The target is a DUF2283 domain-containing protein from Chthonomonadetes: MPSFELRYDEDNDVLEVTFASPDERLARSFALNDHIFLYADPSFNILAGMAFYNYSSLLLVSETELTELAGLSEAQRQACLNLLLDRPASLFFDLTDPDQLIARVIAPDLEPLVLSSYP

The starting binder is a nanobody, numbered sequentially along its chain: QVQLVESGGGLVQAGGSLRLSCAASGFTGGKKIVHWYRQAPGKEREWVAAISTKDGSTHYADSVKGRFTISRDNAKNTVYLQMNSLKPEDTAVYYCNVINLLRGGGIYNYWGQGTQVTVSA

Backbone model:
């Protein structure tokens, strides 16, 4: 099971996700579109984190386009899509049409029993 | 504890209407996004509609636009799905899904048990 830490900034509507064992010296910020960012190495082998701006709005819509992937070389675009198809990225969005660069932002389906920790 | 209870499903003839309810209890704050999903036998779960409890914004799948309306009653902590002009292809188990976005970083994703909707020709 991948380890990650979540931080949701309600005032700015930003979800930040940090994945276990990131070497931050290797990670770079890459935009998928105006709202969704990856922190990954330039070759898209290791995903160190993700950021979702306007996260509650992203959760409302059925689809979002990953517009910045169209500007990558074919090799880099395919490497990025492969990274996004697998865990841990797939916990946070579903590539519903990778050929058209379309995804749906989702909330991770974590254990319901975390609920019992509410006071 | 958080609980979600769907109700309002049943058998109805094509062209008819049903109203589904998703009653929520045990939530203690945060922004909530409420979805309805449906799943027909042998098919993948399909997103139907969403509402934000913050500003009341709504969104619909193309297959249900103009026929279904999602709404909320804040006093009862209940979200409704009004389904009009029902078709046999709307037959499915309908699930309420609540995503609670808590200040300080918590994201919690809750699912109800589902309510059966059957639309006969």

All structures and outcomes here are computed, and none has been checked by experiment.

The binder's I33, A50, S52 and H59 gather around L60 on a target helix, while its L101 lies against target Y8, Y55, S56 and L59. Binder K31 and R103 form salt bridges with target D13 and D11, respectively. Each mutant is made from the reference, the best design so far, and compared with it.

## Position 52

Binder S52 rests against target L60. Does S to R at position 52 tend to improve or spoil binding?

Prediction: It tends to improve it, and this mutant becomes the reference. Arginine keeps the contact and hydrogen-bonds to target S56 and S57, although binder K31 loses its links to target Y8 and D13. Longer reach along the helix may help.

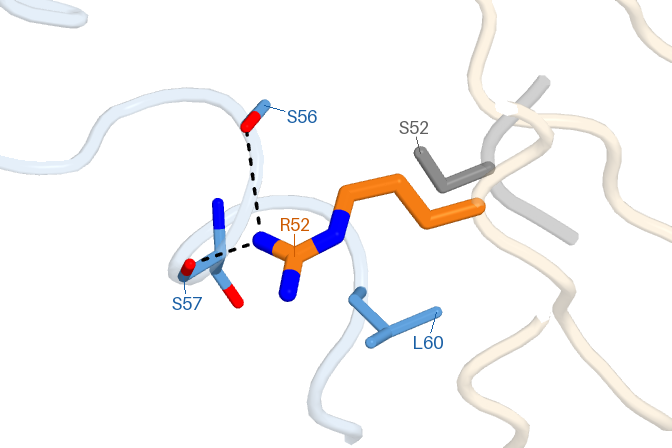
S to R at position 52, with the old side chain gray, the new one orange, and target S56, S57 and L60 blue. Each close-up shows one of several predicted models, with close polar atoms joined by dashes; some don't hold up in repeat predictions, and the text doesn't count them.

## Positions 33 and 102

Binder I33 touches target S56 and L59, while L102 grazes target Y8. Should I to Y at position 33 with L to Y at position 102 be avoided?

Prediction: Yes, binding drops sharply. No reliable pose emerges. A ring at 33 may crowd the helix, but either swap could be responsible.

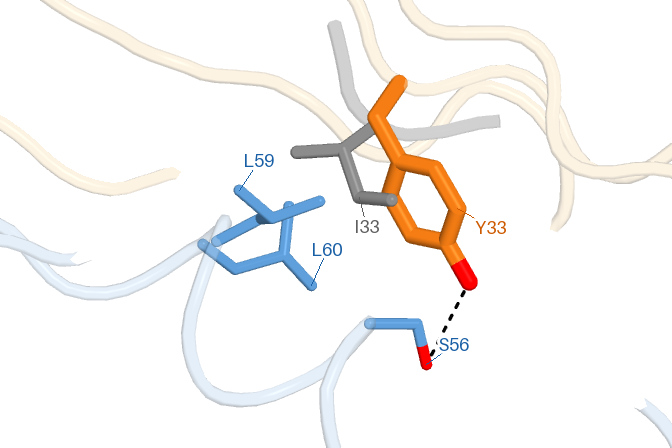
I to Y at position 33, beside target S56, L59 and L60.

## Positions 57 and 103

Binder S57 skims target L60, and R103 pairs with target D11. Do S to E at position 57 and R to N at position 103 make a better binder?

Prediction: Yes, and both are carried forward. E57 settles against target L60, N103 hydrogen-bonds to the backbone of target E10, and binder K31 regains its salt bridge. Any of these could contribute.

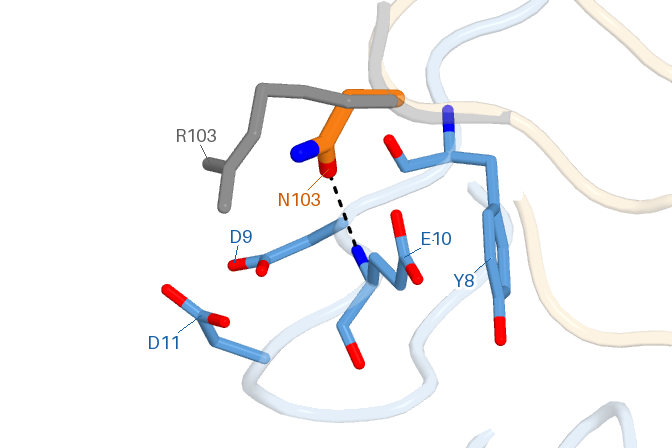
R to N at position 103, beside target Y8, D9, E10 and D11.

## Positions 33 and 105

Binder I33 contacts target S56, L59 and L60, while G105 brushes target L6 and S116. Is I to L at position 33 with G to I at position 105 an upgrade?

Prediction: No, it's a sideways move, and the reference stays. Leucine, similarly sized and hydrophobic, keeps the helix contacts. I105 reaches target Y118 without evident net benefit.

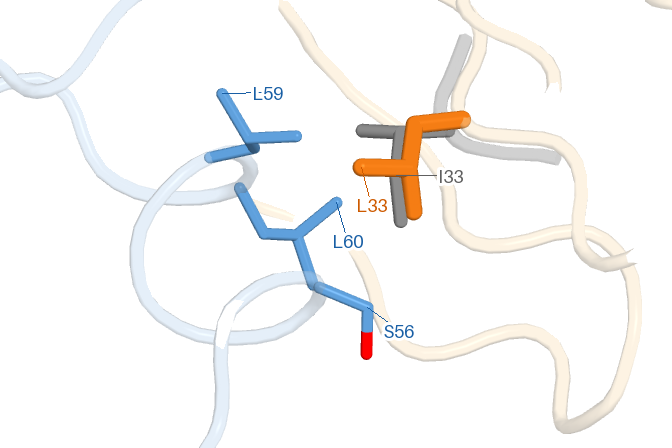
I to L at position 33, beside target S56, L59 and L60.

## Position 52 again

Binder R52 hydrogen-bonds to target S56 and S57 and leans on L60. Does R to N at position 52 strengthen, weaken or preserve binding?

Prediction: Preserves it, by this estimate, so R52 stays. Asparagine keeps only the L60 contact, while binder K31 gains a hydrogen bond to target Y8. Arginine's hydrogen bonds therefore seem dispensable here.

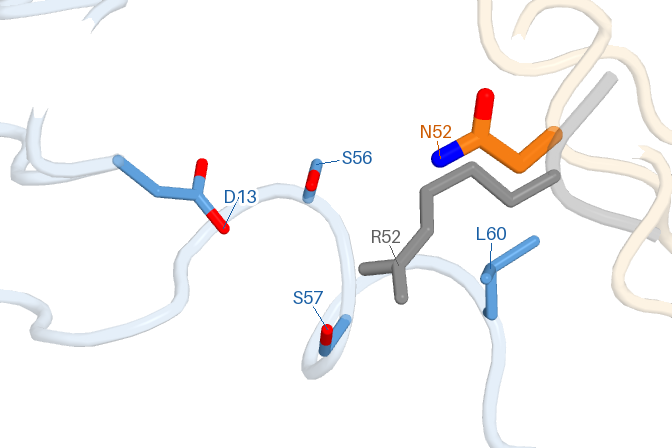
R to N at position 52, beside target D13, S56, S57 and L60.

## Positions 30 and 103

Binder G30 grazes target E10, whose backbone hydrogen-bonds to binder N103. Does binding drop with G to Y at position 30 and N to T at position 103?

Prediction: Yes, it drops. Y30 finds no steady partner, and T103 bonds to E10 without the backbone link or close packing. That loss is a plausible cause, though neither swap is isolated.

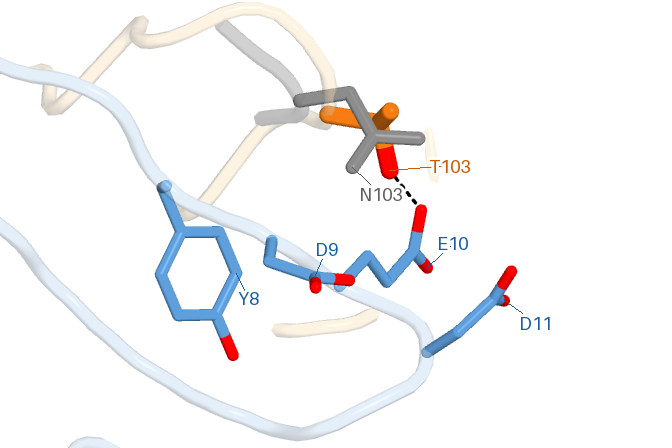
N to T at position 103, beside target Y8, D9, E10 and D11.

## Position 50

Binder A50 sits against target L60. Does A to H at position 50 tend to improve or spoil binding?

Prediction: It spoils it badly. The binder cannot be placed with confidence, probably because a ring does not fit where alanine's methyl group sits.

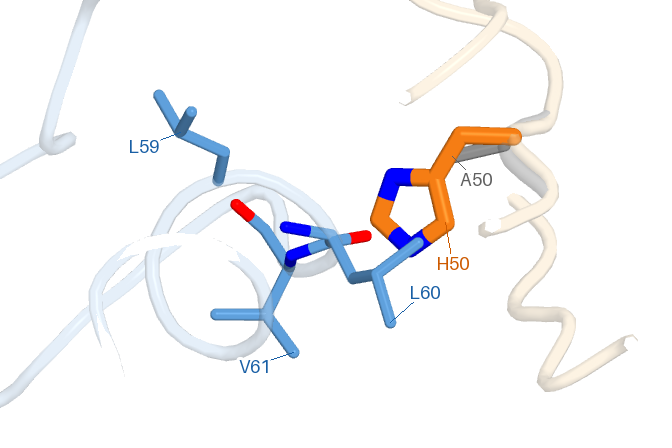
A to H at position 50, overlaid on the reference pose beside target L59, L60 and V61.

## Position 101

Binder L101 nestles among target Y8, Y55, S56 and L59. Should L to E at position 101 be avoided?

Prediction: Yes, binding falls steeply. No dependable pose remains, likely because burying a charge in this largely hydrophobic patch is costly.

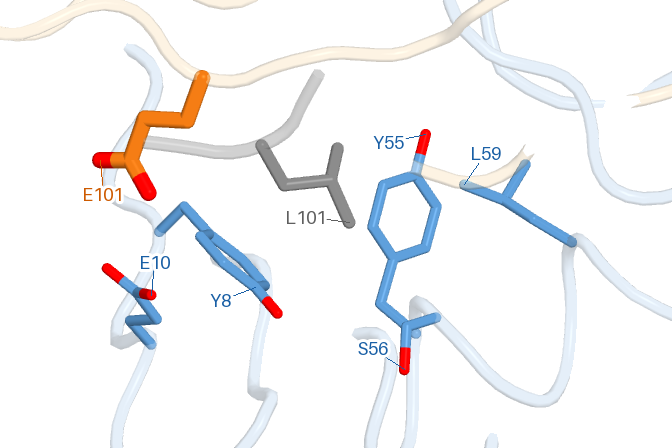
L to E at position 101, overlaid on the reference pose beside target Y8, Y55, S56 and L59.

## Position 107

Binder I107 touches target L6, L15 and P108. Does I to T at position 107 make a better binder?

Prediction: No, they're on par, and the reference is unchanged. Threonine contacts target L15 and Y55, suggesting that a smaller branched residue suffices.

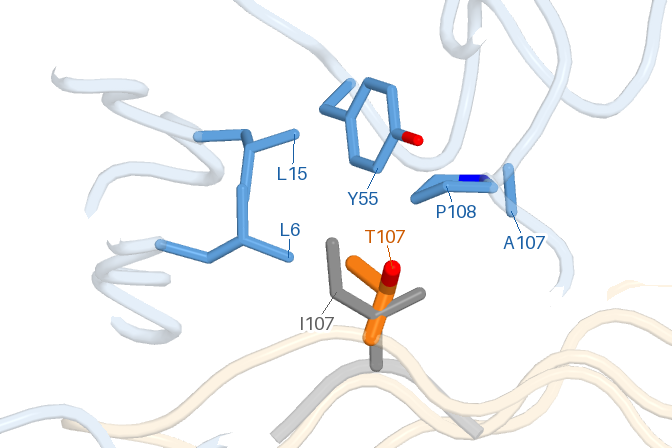
I to T at position 107, beside target L6, L15, Y55 and P108.

## Position 103

Binder N103 lies against target E10 and bonds to its backbone. Is N to L at position 103 an upgrade?

Prediction: No, it's a downgrade. Leucine only brushes target Y8 and E10. Its side chain is similar in size but cannot hydrogen-bond, which suggests that asparagine's amide matters.

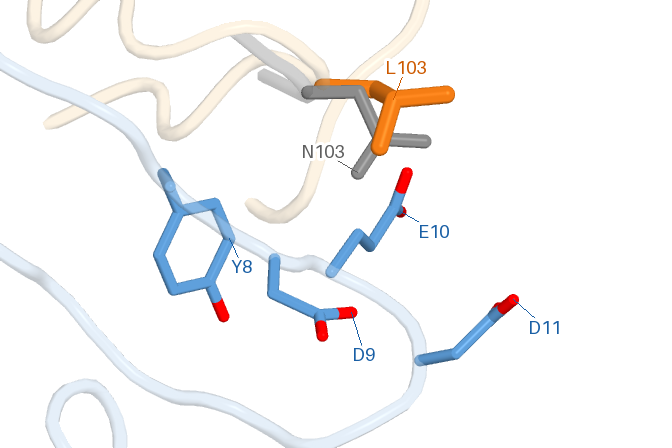
N to L at position 103, beside target Y8, D9, E10 and D11.

## Positions 30 and 109

Binder G30 skims target E10, and N109 hydrogen-bonds to the backbone of target A107. Do G to V at position 30 and N to D at position 109 strengthen, weaken or preserve binding?

Prediction: They weaken it greatly, leaving no trustworthy pose. Aspartate lacks asparagine's hydrogen-bond donor and may repel target D109, but valine could share the blame.

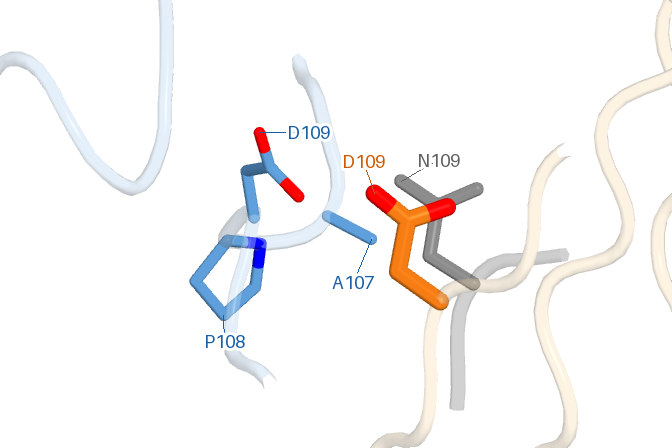
N to D at position 109, beside target A107, P108 and D109.

## Positions 30 and 109 again

From those same contacts with target E10 and A107, does binding drop with G to H at position 30 and N to Y at position 109?

Prediction: Yes, by a lot. H30 hardly reaches E10, and Y109 rests on target A107 and D109 without the backbone bond. Losing that bond, or glycine's flexibility, may explain it.

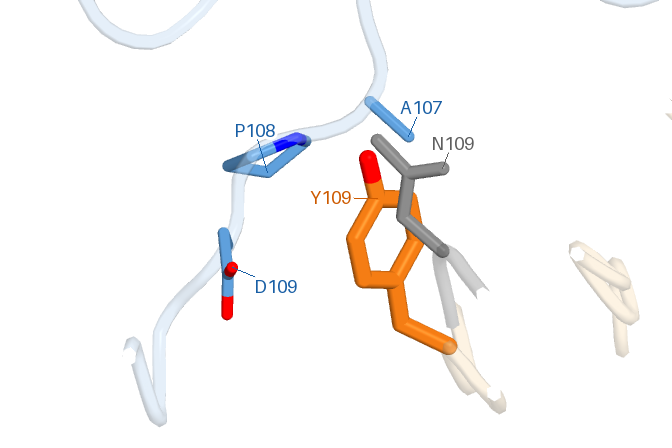
N to Y at position 109, beside target A107, P108 and D109.

## Position 33

Binder I33 covers target S56, L59 and L60. Does I to N at position 33 tend to improve or spoil binding?

Prediction: It tends to spoil it. Asparagine bonds to the S56 backbone and keeps L60 but loses L59. Binder H35 also loses its hydrogen bond to target L59, and K31 its salt bridge. A polar group seems a poor match for the two leucines.

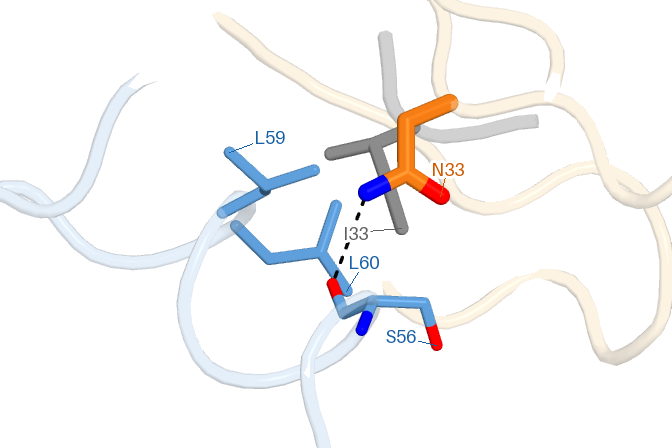
I to N at position 33, beside target S56, L59 and L60.

## Positions 102 and 107

Binder L102 grazes target Y8, and I107 meets target L6, L15 and P108. Should L to R at position 102 with I to V at position 107 be avoided?

Prediction: No, the pair boosts binding and joins the reference. V107 keeps L6 and P108, while R102 only skims target Y8 and E10. These contacts don't explain the gain, though positive charge may suit the acidic neighborhood.

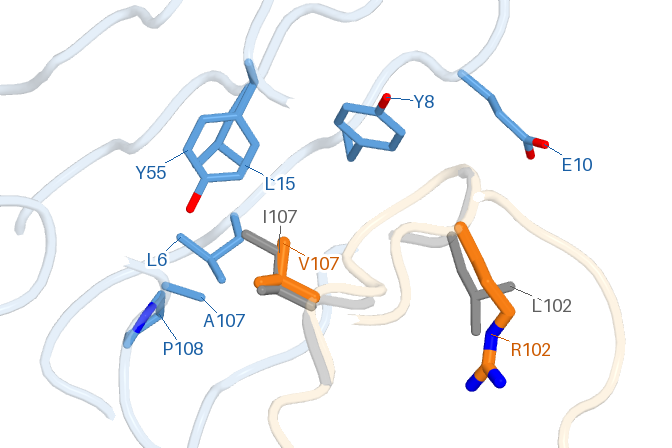
I to V at position 107 and L to R at position 102, beside target L6, Y8, E10, L15 and P108.

## Positions 59 and 103

Binder H59 touches target L60 and V61, and N103 bonds to target E10. Do H to L at position 59 and N to R at position 103 make a better binder?

Prediction: No, a far poorer one. The new leucine shifts to target V61 and S62, and binder A50 also loses target L60. R103 trades the E10 backbone bond for a salt bridge with target D11. Either change could hurt.

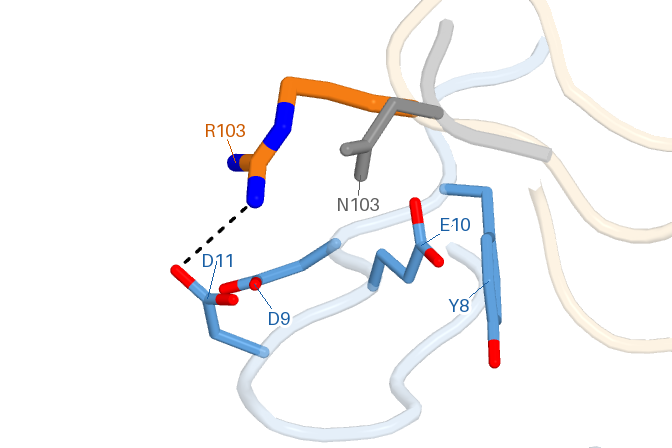
N to R at position 103, beside target Y8, D9, E10 and D11.

## Position 101 again

Binder L101 contacts target Y8, Y55, S56 and L59. Is L to Y at position 101 an upgrade?

Prediction: No, it's a large downgrade. Tyrosine keeps only Y8 and S56, binder V107 loses target L6, and K31 moves its salt bridge from target D13 to E10. The ring probably fits poorly and displaces its neighbors.

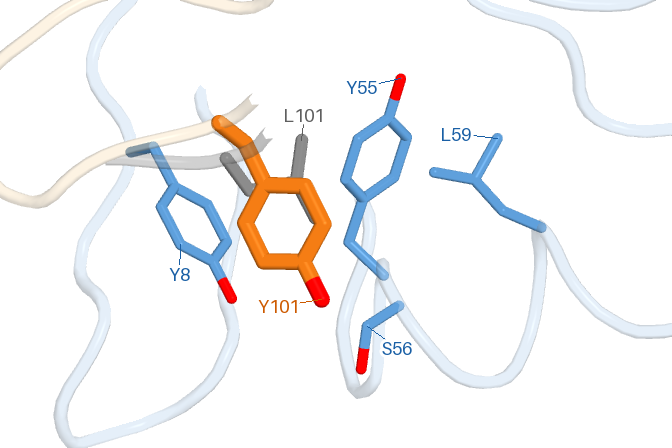
L to Y at position 101, beside target Y8, Y55, S56 and L59.

## Position 105

Binder G105 lightly touches target L6. Does G to A at position 105 strengthen, weaken or preserve binding?

Prediction: Strengthens, by this estimate, and the swap is kept. Alanine still just grazes L6, while binder W47 gains contact with target R104. The local contacts explain little, but alanine may steady the loop.

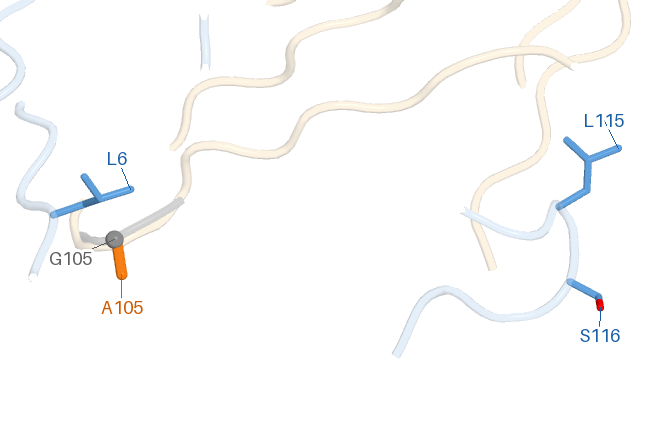
G to A at position 105, beside target L6, L115 and S116.

## Positions 33 and 107

Binder I33 lies on target S56, L59 and L60, and V107 on target L6 and P108. Does binding drop with I to Q at position 33 and V to W at position 107?

Prediction: Yes, severely, and no convincing pose emerges. Polarity at 33, bulk at 107 or both may be responsible.

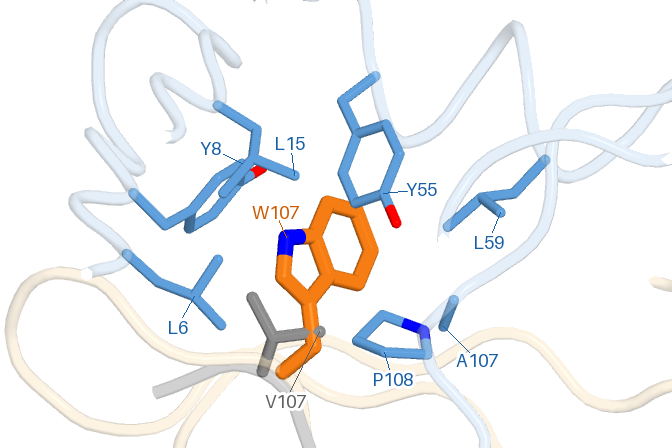
V to W at position 107, overlaid on the reference pose beside target L6, L15, Y55 and P108.

## What does this target want?

The best design is the mutant that adds A105 to R52, E57, R102, N103 and V107. It is predicted to bind far better than the start: QVQLVESGGGLVQAGGSLRLSCAASGFTGGKKIVHWYRQAPGKEREWVAAIRTKDGETHYADSVKGRFTISRDNAKNTVYLQMNSLKPEDTAVYYCNVINLRNGAGVYNYWGQGTQVTVSA

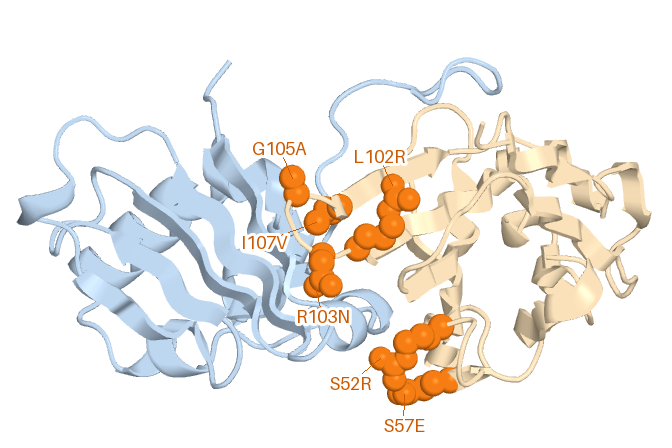
The final complex, with the target pale blue, the binder pale orange and side chains that differ from the start as orange spheres.

The predictions favor medium-sized aliphatic side chains at binder positions 33 and 101, against the target's helix, with a small alanine at 50 and a compact branched residue at 107. Binder R52, E57 and H59 surround target L60, and asparagine serves about as well at 52.

Around this core, they favor hydrogen bonds to the target's backbone: binder N103 and K31 to E10, H35 to L59, and N109 to A107. Alanine is preferred to glycine at binder position 105.

They disfavor histidine at 50, glutamate or tyrosine at 101, asparagine at 33 and leucine at 103. Replacing binder G30, H59 or N109, or putting large rings at 33 or 107, also looks risky, although that evidence comes only from paired swaps.